# Tuning a nanobody against a Tn5 transposase dimerisation domain-containing protein

The starting design was a nanobody (VHH) with no well-defined position on its target, a bacterial Tn5 transposase dimerisation domain-containing protein. All structures and binding effects described here were computed rather than measured.

Target sequence: MTLVSRTAPTTSALLFLNDFDWKILFAKFNPNKKIPKRPPTMKQITTWIAQLGGFLARKGDGEPGVTHIWRGLKKLADMIEGAQLIRNICG

Starting design: EVKLVESGGGLVQPGGSLRLSCAASGSTFIFLPMGWYRQTPGKQRDLVADILPDGNTEYGDSVKGRFTISRDNTKNTVYLQMNSLKPEDTAVYYCYGMYGVRSRYWGQGTQVTVSS

Predicted complex (target, then binder):
């Protein structure tokens, strides 16, 4: 049994991002900018995650591949754990 | 519900080989990245190798060319073939799998000891 299409398992993983998670992601890619009240689109979130994983996101590069998304999700999980440690200390 | 079970560790002489296996049980879904980290006493876990369902791999620098990771998606199982083992490869080897940023799973670890 092969894994599902490139978007299906990745989309399932993205559905479990809470407000804390996407705000970390926003801050990483938009330093010194006010955190918006509304969450970004799923496409924007997916692109940022893939960029953490090495996706260049240049014009004409198309959509990110599963490899970039999973490398990015590993990094995001580490960032979430680190940010939670700081929040608990400063809390 | 989901468990990762490692096997295949043991004692081997320098230059020898071992094959580690890790099976995921208790789930019908597919773990996306699966792989291996290792840890020596008093140190942090280091990436050994991981593999995506499409076959793309990543290796730690110290094991490139000596270790090969492979995956059987029909069995939710990942294998690590370790060749040309050195004493510095001695460690507890942990299987891991990930489904999302809050769904990382670790096995209990298997000891690999390389000593003459």
């Amino acid at each position: 049994m092969t894994l599902v299409s490139r978007t299906a398992p990745t989309t399932s993983a993205l559905l479990f991002l809470n407000d804390f998670d996407w705000k970390i992601l926003f801050a990483k890619f938009n330093p010194n900018k006010k955190i918006p009240k509304r969450p970004p689109t799923m496409k924007q979130i997916t692109t940022w995650i893939a960029q953490l994983g090495g996706f260049l996101a240049r014009k004409g590069d198309g959509e990110p591949g599963v490899t970039h998304i999973w490398r990015g999700l590993k990094k995001l999980a580490d960032m979430i754990e680190g940010a939670q440690l700081i929040r608990n200390i400063c809390g | 519900e989901v468990k990762l079970v490692e096997s295949g560790g043991g004692l081997v002489q320098p230059g020898g080989s071992l094959r580690l296996s890790c099976a995921a049980s208790g789930s019908t879904f597919i773990f996306l990245p699966m792989g291996w980290y290792r840890q020596t006493p008093g140190k942090q876990r280091d990436l050994v190798a991981d593999i995506l369902p499409d076959g793309n791999t990543e290796y730690g620098d110290s094991v490139k060319g000596r270790f090969t990771i492979s995956r059987d998606n029909t069995k939710n199982t990942v294998y690590l073939q370790m060749n040309s083992l050195k004493p510095e490869d001695t460690a507890v080897y942990y299987c891991y799998g990930m489904y999302g940023v809050r769904s990382r799973y670790w096995g209990q670890g298997t000891q690999v000891t390389v000593s003459s």

Numbering is sequential along each chain rather than by an antibody scheme. All mutations were in the binder.

## Trial 1: D50N and D54G

Once D50N and D54G were introduced, the predicted interaction weakened. They removed two negative charges from CDR2, leaving an amide and a flexible glycine. Neither design had a reliable pose, so no contact explained the loss.

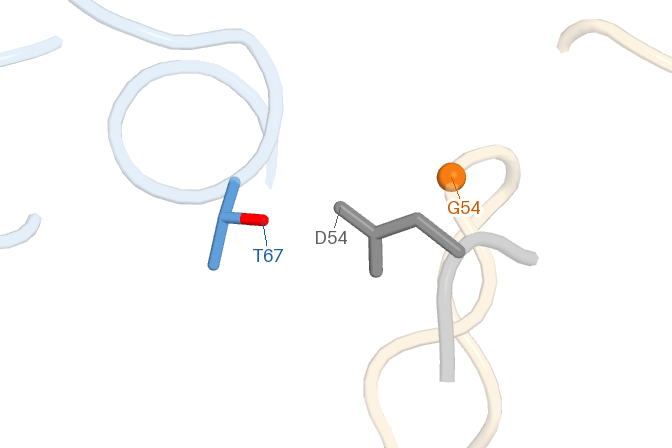
D54G near target T67, with the old side chain in gray, the new in orange and target residues in blue. Each close-up shows one of several predicted models, with close polar atoms joined by dashes; a bond that most other predictions lack is treated as absent in the text.

## Trial 2: E58P and R104Y

The E58P/R104Y variant lost predicted strength against the starting design. Proline replaced an acid in CDR2, and an aromatic ring replaced a positive charge in CDR3. The binder's placement remained uncertain.

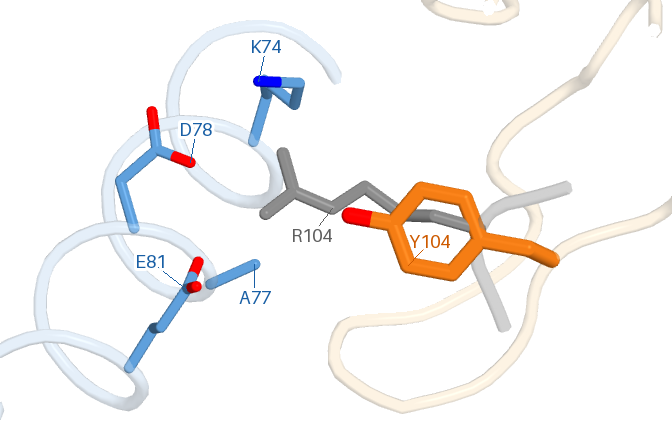
R104Y with target K74, A77, D78 and E81.

## Trial 3: D54P and R104G

With D54P and R104G in place, the binder was predicted to underperform the starting design. Proline restricts a backbone and glycine loosens it, so CDR2 and CDR3 could both have changed shape, but there was no dependable pose to interpret.

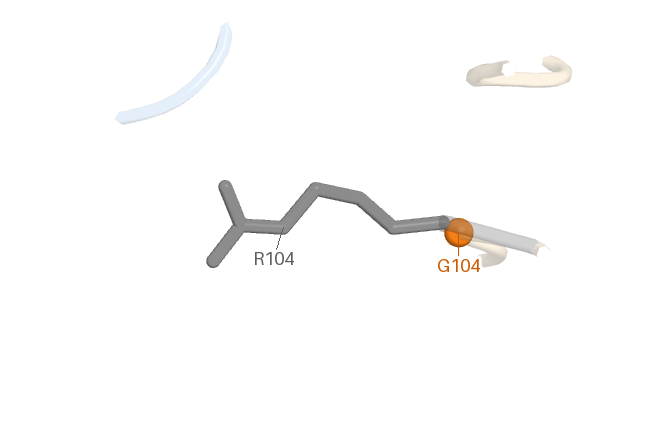
R104G, with the old binder laid onto the new pose and no target residue close enough to draw.

## Trial 4: P53I and R104L

The P53I/R104L variant was predicted to bind worse. Hydrophobic side chains replaced a CDR2 proline and the CDR3 arginine without settling the binder on the target.

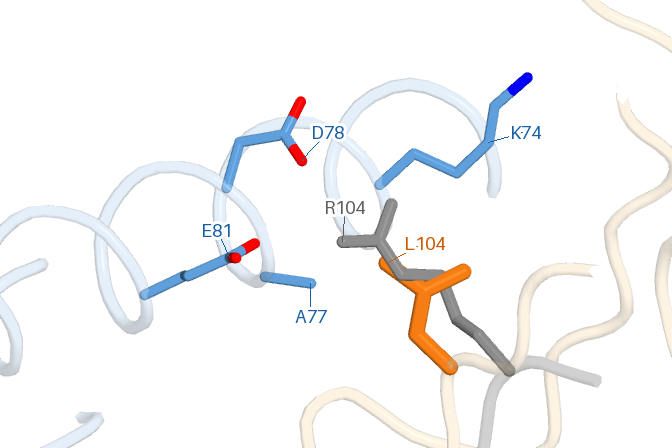
R104L with target K74, A77, D78 and E81.

## Trial 5: L32F and G100A

The L32F/G100A variant roughly tied with the starting design on predicted affinity. A pose did emerge, with F32 in CDR1 lying against target P9 and W70, and A100 in CDR3 against target F16. These nonpolar pairings were chemically reasonable but brought no clear gain, and neither mutation was kept.

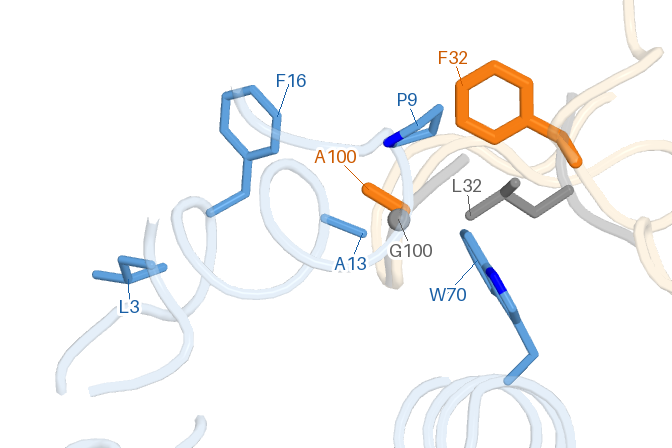
L32F and G100A with target L3, P9, A13, F16 and W70.

## Trial 6: D50T and N56Q

Once D50T and N56Q were introduced, the modelled interaction weakened. CDR2 lost a negative charge and gained a longer amide. With no trustworthy pose, the cause stayed unclear, and the starting design remained the best so far.

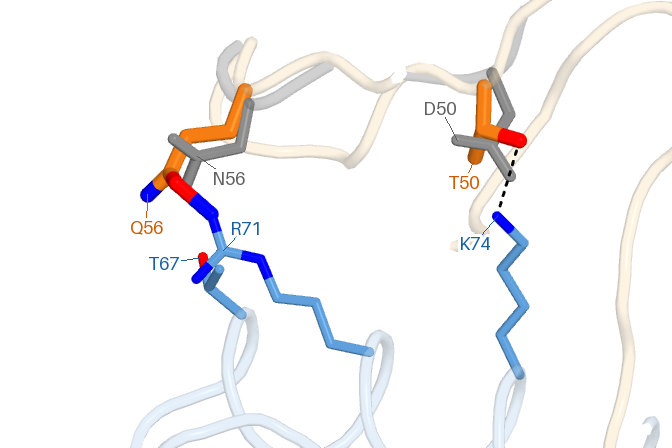
N56Q and D50T with target T67, R71 and K74, the old binder laid onto the new pose.

## Trial 7: P33L and D54S

The P33L/D54S variant gained greatly in predicted strength. The binder now had a defined pose, in which L33 in CDR1 rested on target W70, while S54 in CDR2 made no lasting contact. Leucine suits the broad nonpolar face of tryptophan and may have supplied an anchor, although losing the proline or the aspartate could also have helped. Both mutations were carried forward.

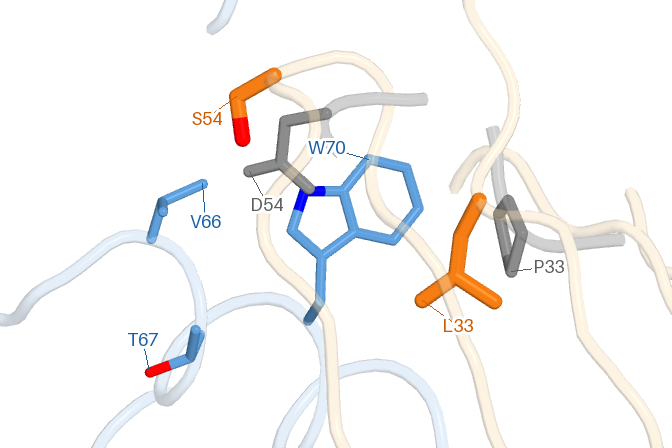
P33L and D54S with target V66, T67 and W70.

## Trial 8: F31L and L33I

With F31L and L33I in place, the binder was predicted to fall far below the best design so far. In CDR1, F31 had covered target A8 and P9, and L33 had met target W70; afterwards the pose was uncertain. Both replacements were still hydrophobic, which suggested that shape mattered: leucine lacks a flat ring, and isoleucine branches closer to the backbone.

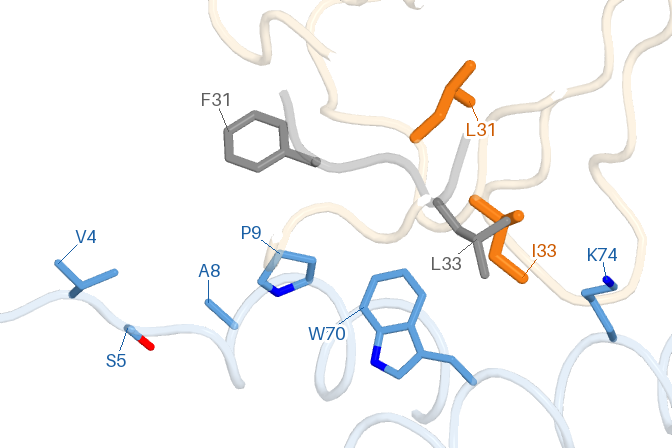
L33I and F31L with target A8, P9, W70 and K74.

## Trial 9: M98Y and V101P

The M98Y/V101P variant was predicted to bind better. In CDR3, M98 had touched target W70, L73 and K74, whereas Y98 touched only W70. V101 had reached target L17, L76, A77 and I80, and P101 retained A77 and I80.

The pose also shifted, bringing binder L32 onto target A13 and F16, and binder P53 onto target P9. An aromatic partner for W70 and a stiffer loop may have improved the overall fit, even as the mutated positions lost contacts. Both mutations were kept.

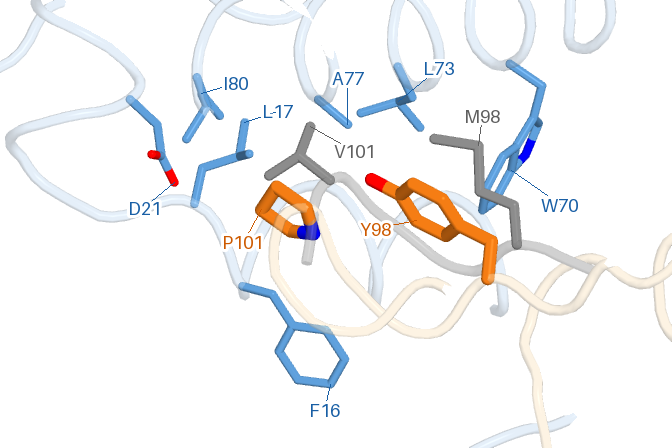
V101P and M98Y with target L17, W70, L73, A77 and I80.

## Trial 10: I30A and D50Y

Against the best design so far, the I30A/D50Y variant lost heavily on predicted affinity. I30 in CDR1 had made no persistent contact, but D50 in CDR2 had formed a salt bridge with target K74. The variant had no reliable pose. A bulky, neutral tyrosine cannot replace that charge pair, making D50Y the likelier cause, though I30 might have supported its own loop.

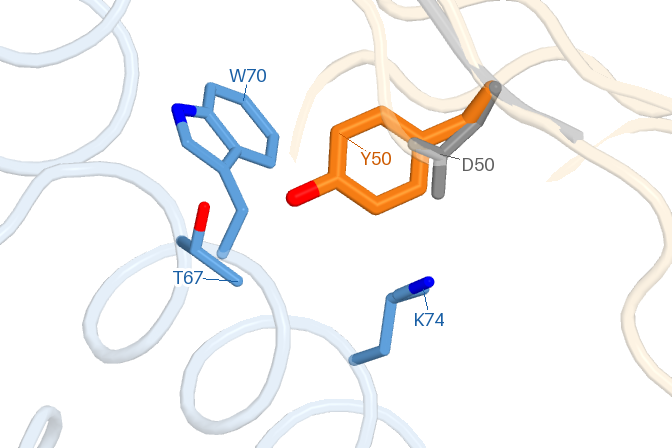
D50Y with target T67, W70 and K74, the variant laid onto the earlier pose.

## Trial 11: P53D and R102E

Once P53D and R102E were introduced, the predicted interaction weakened sharply. P53 in CDR2 had rested on target P9, and R102 in CDR3 had formed a salt bridge with target D21. No clear pose survived. Glutamate would be expected to repel D21, and aspartate is a poor partner for a nonpolar proline ring, so either could have contributed.

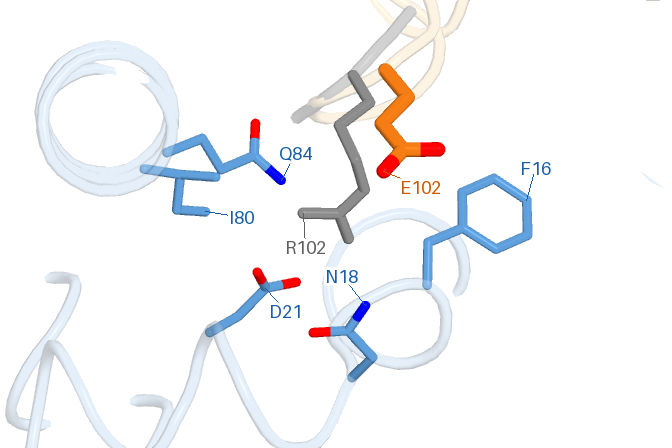
R102E with target F16, N18, D21 and I80, the variant laid onto the earlier pose.

## Trial 12: E58L and R102L

The E58L/R102L variant lost much of its predicted strength. E58 in CDR2 had lain against target T67 and R71, forming a salt bridge with the latter, while R102 had paired with target D21. Leucine can preserve neither charge pair, which probably explained why the binder no longer had a settled position.

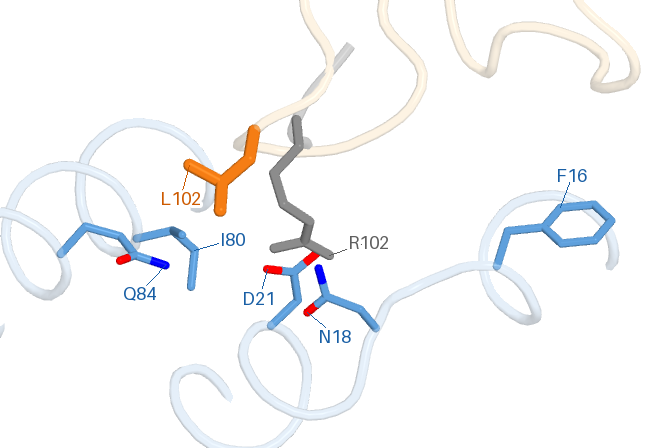
R102L with target F16, N18, D21 and I80.

## Trial 13: L52F and R104K

With L52F and R104K in place, the binder was predicted to underperform the best design so far by a wide margin. L52 in CDR2 had sat against target W70. R104 had leaned on target A77, hydrogen-bonded to its backbone and formed salt bridges with target D78 and E81.

The variant's pose was uncertain. Lysine keeps the charge but lacks arginine's broad array of hydrogen-bond donors; alternatively, phenylalanine may have crowded W70.

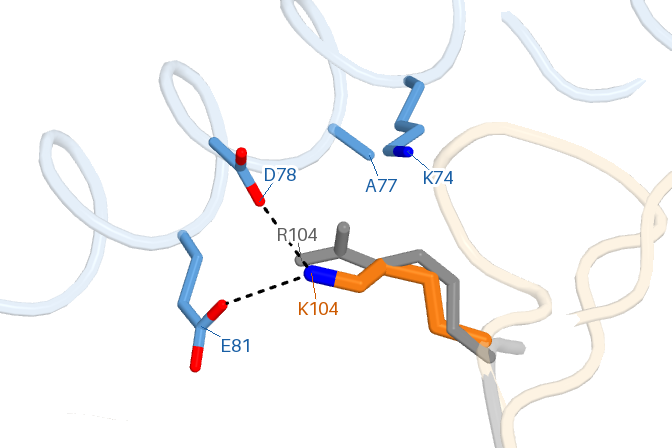
R104K with target K74, A77, D78 and E81.

## Trial 14: L33N and R104Q

The L33N/R104Q variant was predicted to bind far worse, and it adopted a different pose. L33 had touched target W70 and K74, whereas N33 met target A13 and hydrogen-bonded to the backbone of target L14. Q104 exchanged the arginine's contacts with target A77, D78 and E81 for packing and a backbone hydrogen bond at target L73. The new contacts apparently could not repay the loss of hydrophobic packing and salt bridges.

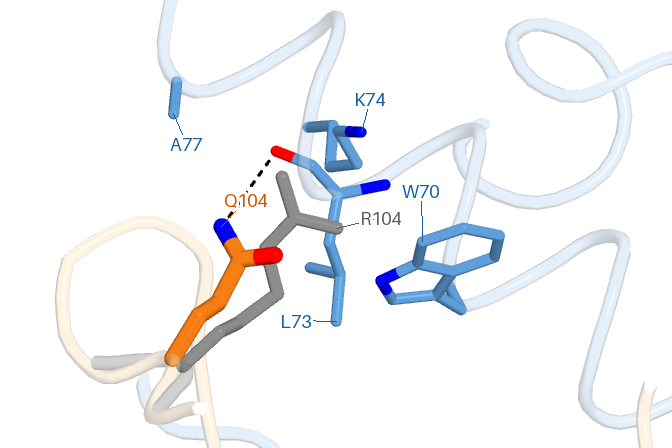
R104Q with target W70, L73, K74 and A77, the old binder laid onto the new pose.

## Trial 15: S54D and Y99G

The S54D/Y99G variant lost heavily on predicted affinity and could not be placed reliably. S54 had only grazed target R6, while Y99 in CDR3 had lain against target F16. Glycine removed that aromatic contact and probably loosened the loop. Restoring the original aspartate at position 54 may also have carried a cost.

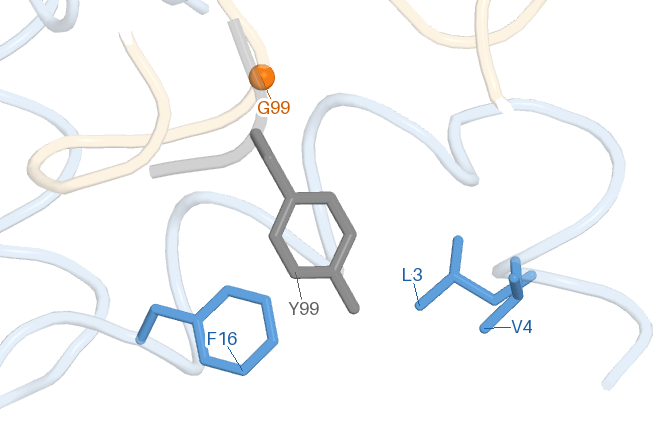
Y99G with target L3, V4 and F16.

## Trial 16: S54N and R102Y

Once S54N and R102Y were introduced, the modelled interaction weakened greatly and the pose became uncertain. S54 had only brushed target R6, so the loss of the R102 salt bridge to target D21 was the more obvious explanation. Glutamate, leucine and tyrosine at position 102 had all accompanied large losses, though always alongside another mutation.

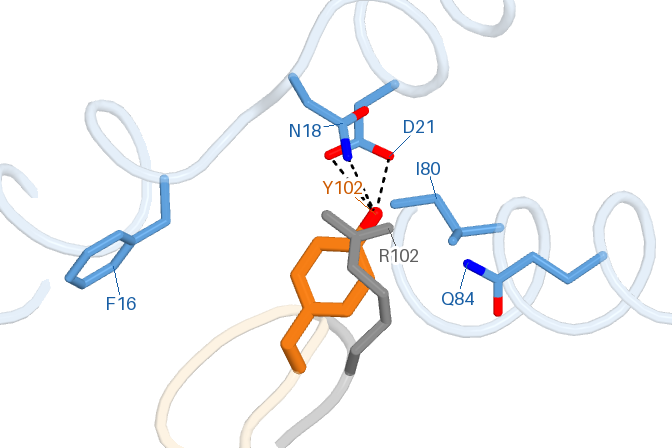
R102Y with target F16, N18, D21 and I80.

## Trial 17: P53S and S103N

The P53S/S103N variant gained predicted strength over the best design so far. P53 had rested on target P9, whereas S53 only skimmed target R6 and P9, and the neighbouring binder S54 now settled against P9. Position 103 in CDR3 made no stable contact before or after. A small, neutral serine may have let CDR2 adjust, but the contacts did not fully explain the gain. Both mutations were kept.

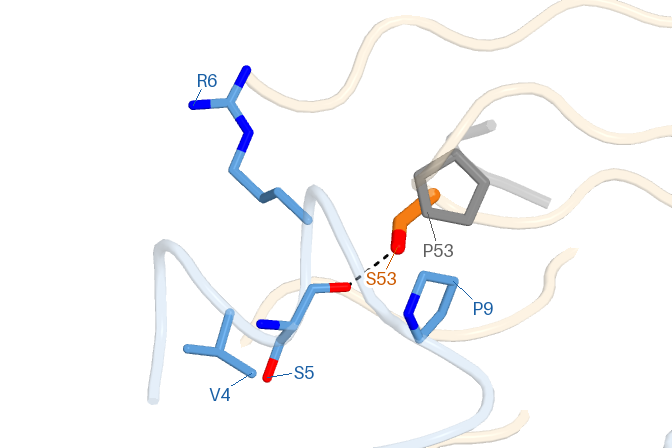
P53S with target V4, S5, R6 and P9.

## The final design and what the target wants

The best design overall carried P33L, P53S, D54S, M98Y, V101P and S103N. It was predicted to bind far better than the starting design, with a confidently modelled interface.

Final design: EVKLVESGGGLVQPGGSLRLSCAASGSTFIFLLMGWYRQTPGKQRDLVADILSSGNTEYGDSVKGRFTISRDNTKNTVYLQMNSLKPEDTAVYYCYGYYGPRNRYWGQGTQVTVSS

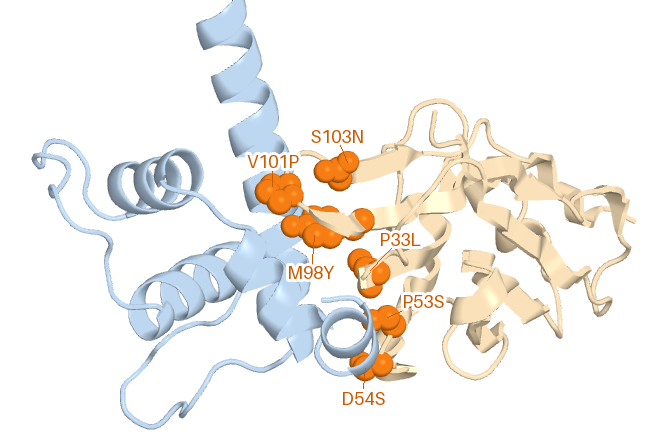
The whole final complex, with the target pale blue, the binder pale orange and side chains that differ from the start as orange spheres.

The predictions favored a close-fitting nonpolar core on this largely helical site. Binder L32, L33, L52 and Y98 gathered around target W70, with L32 also reaching target P9, S12, A13 and F16. The aromatic binder Y99 covered target F16, and the compact P101 met target A77 and I80. Near target P9, small neutral serines at binder positions 53 and 54 fared best.

Around that core, the predictions favored complementary charges: acids at binder 50 and 58 for target K74 and R71, and arginines at binder 102 for target D21 and at 104 for target D78, E81 and the A77 backbone. Framework Y37 of the binder added a hydrogen bond to target K74.

The changes to avoid, by these predictions, were removing or reversing those charges, making position 33 polar and stripping the ring from position 99. Even conservative swaps at 31 and 33, or at 52 and 104, fared poorly. Because every trial changed a pair of residues, each single-position preference remained an inference.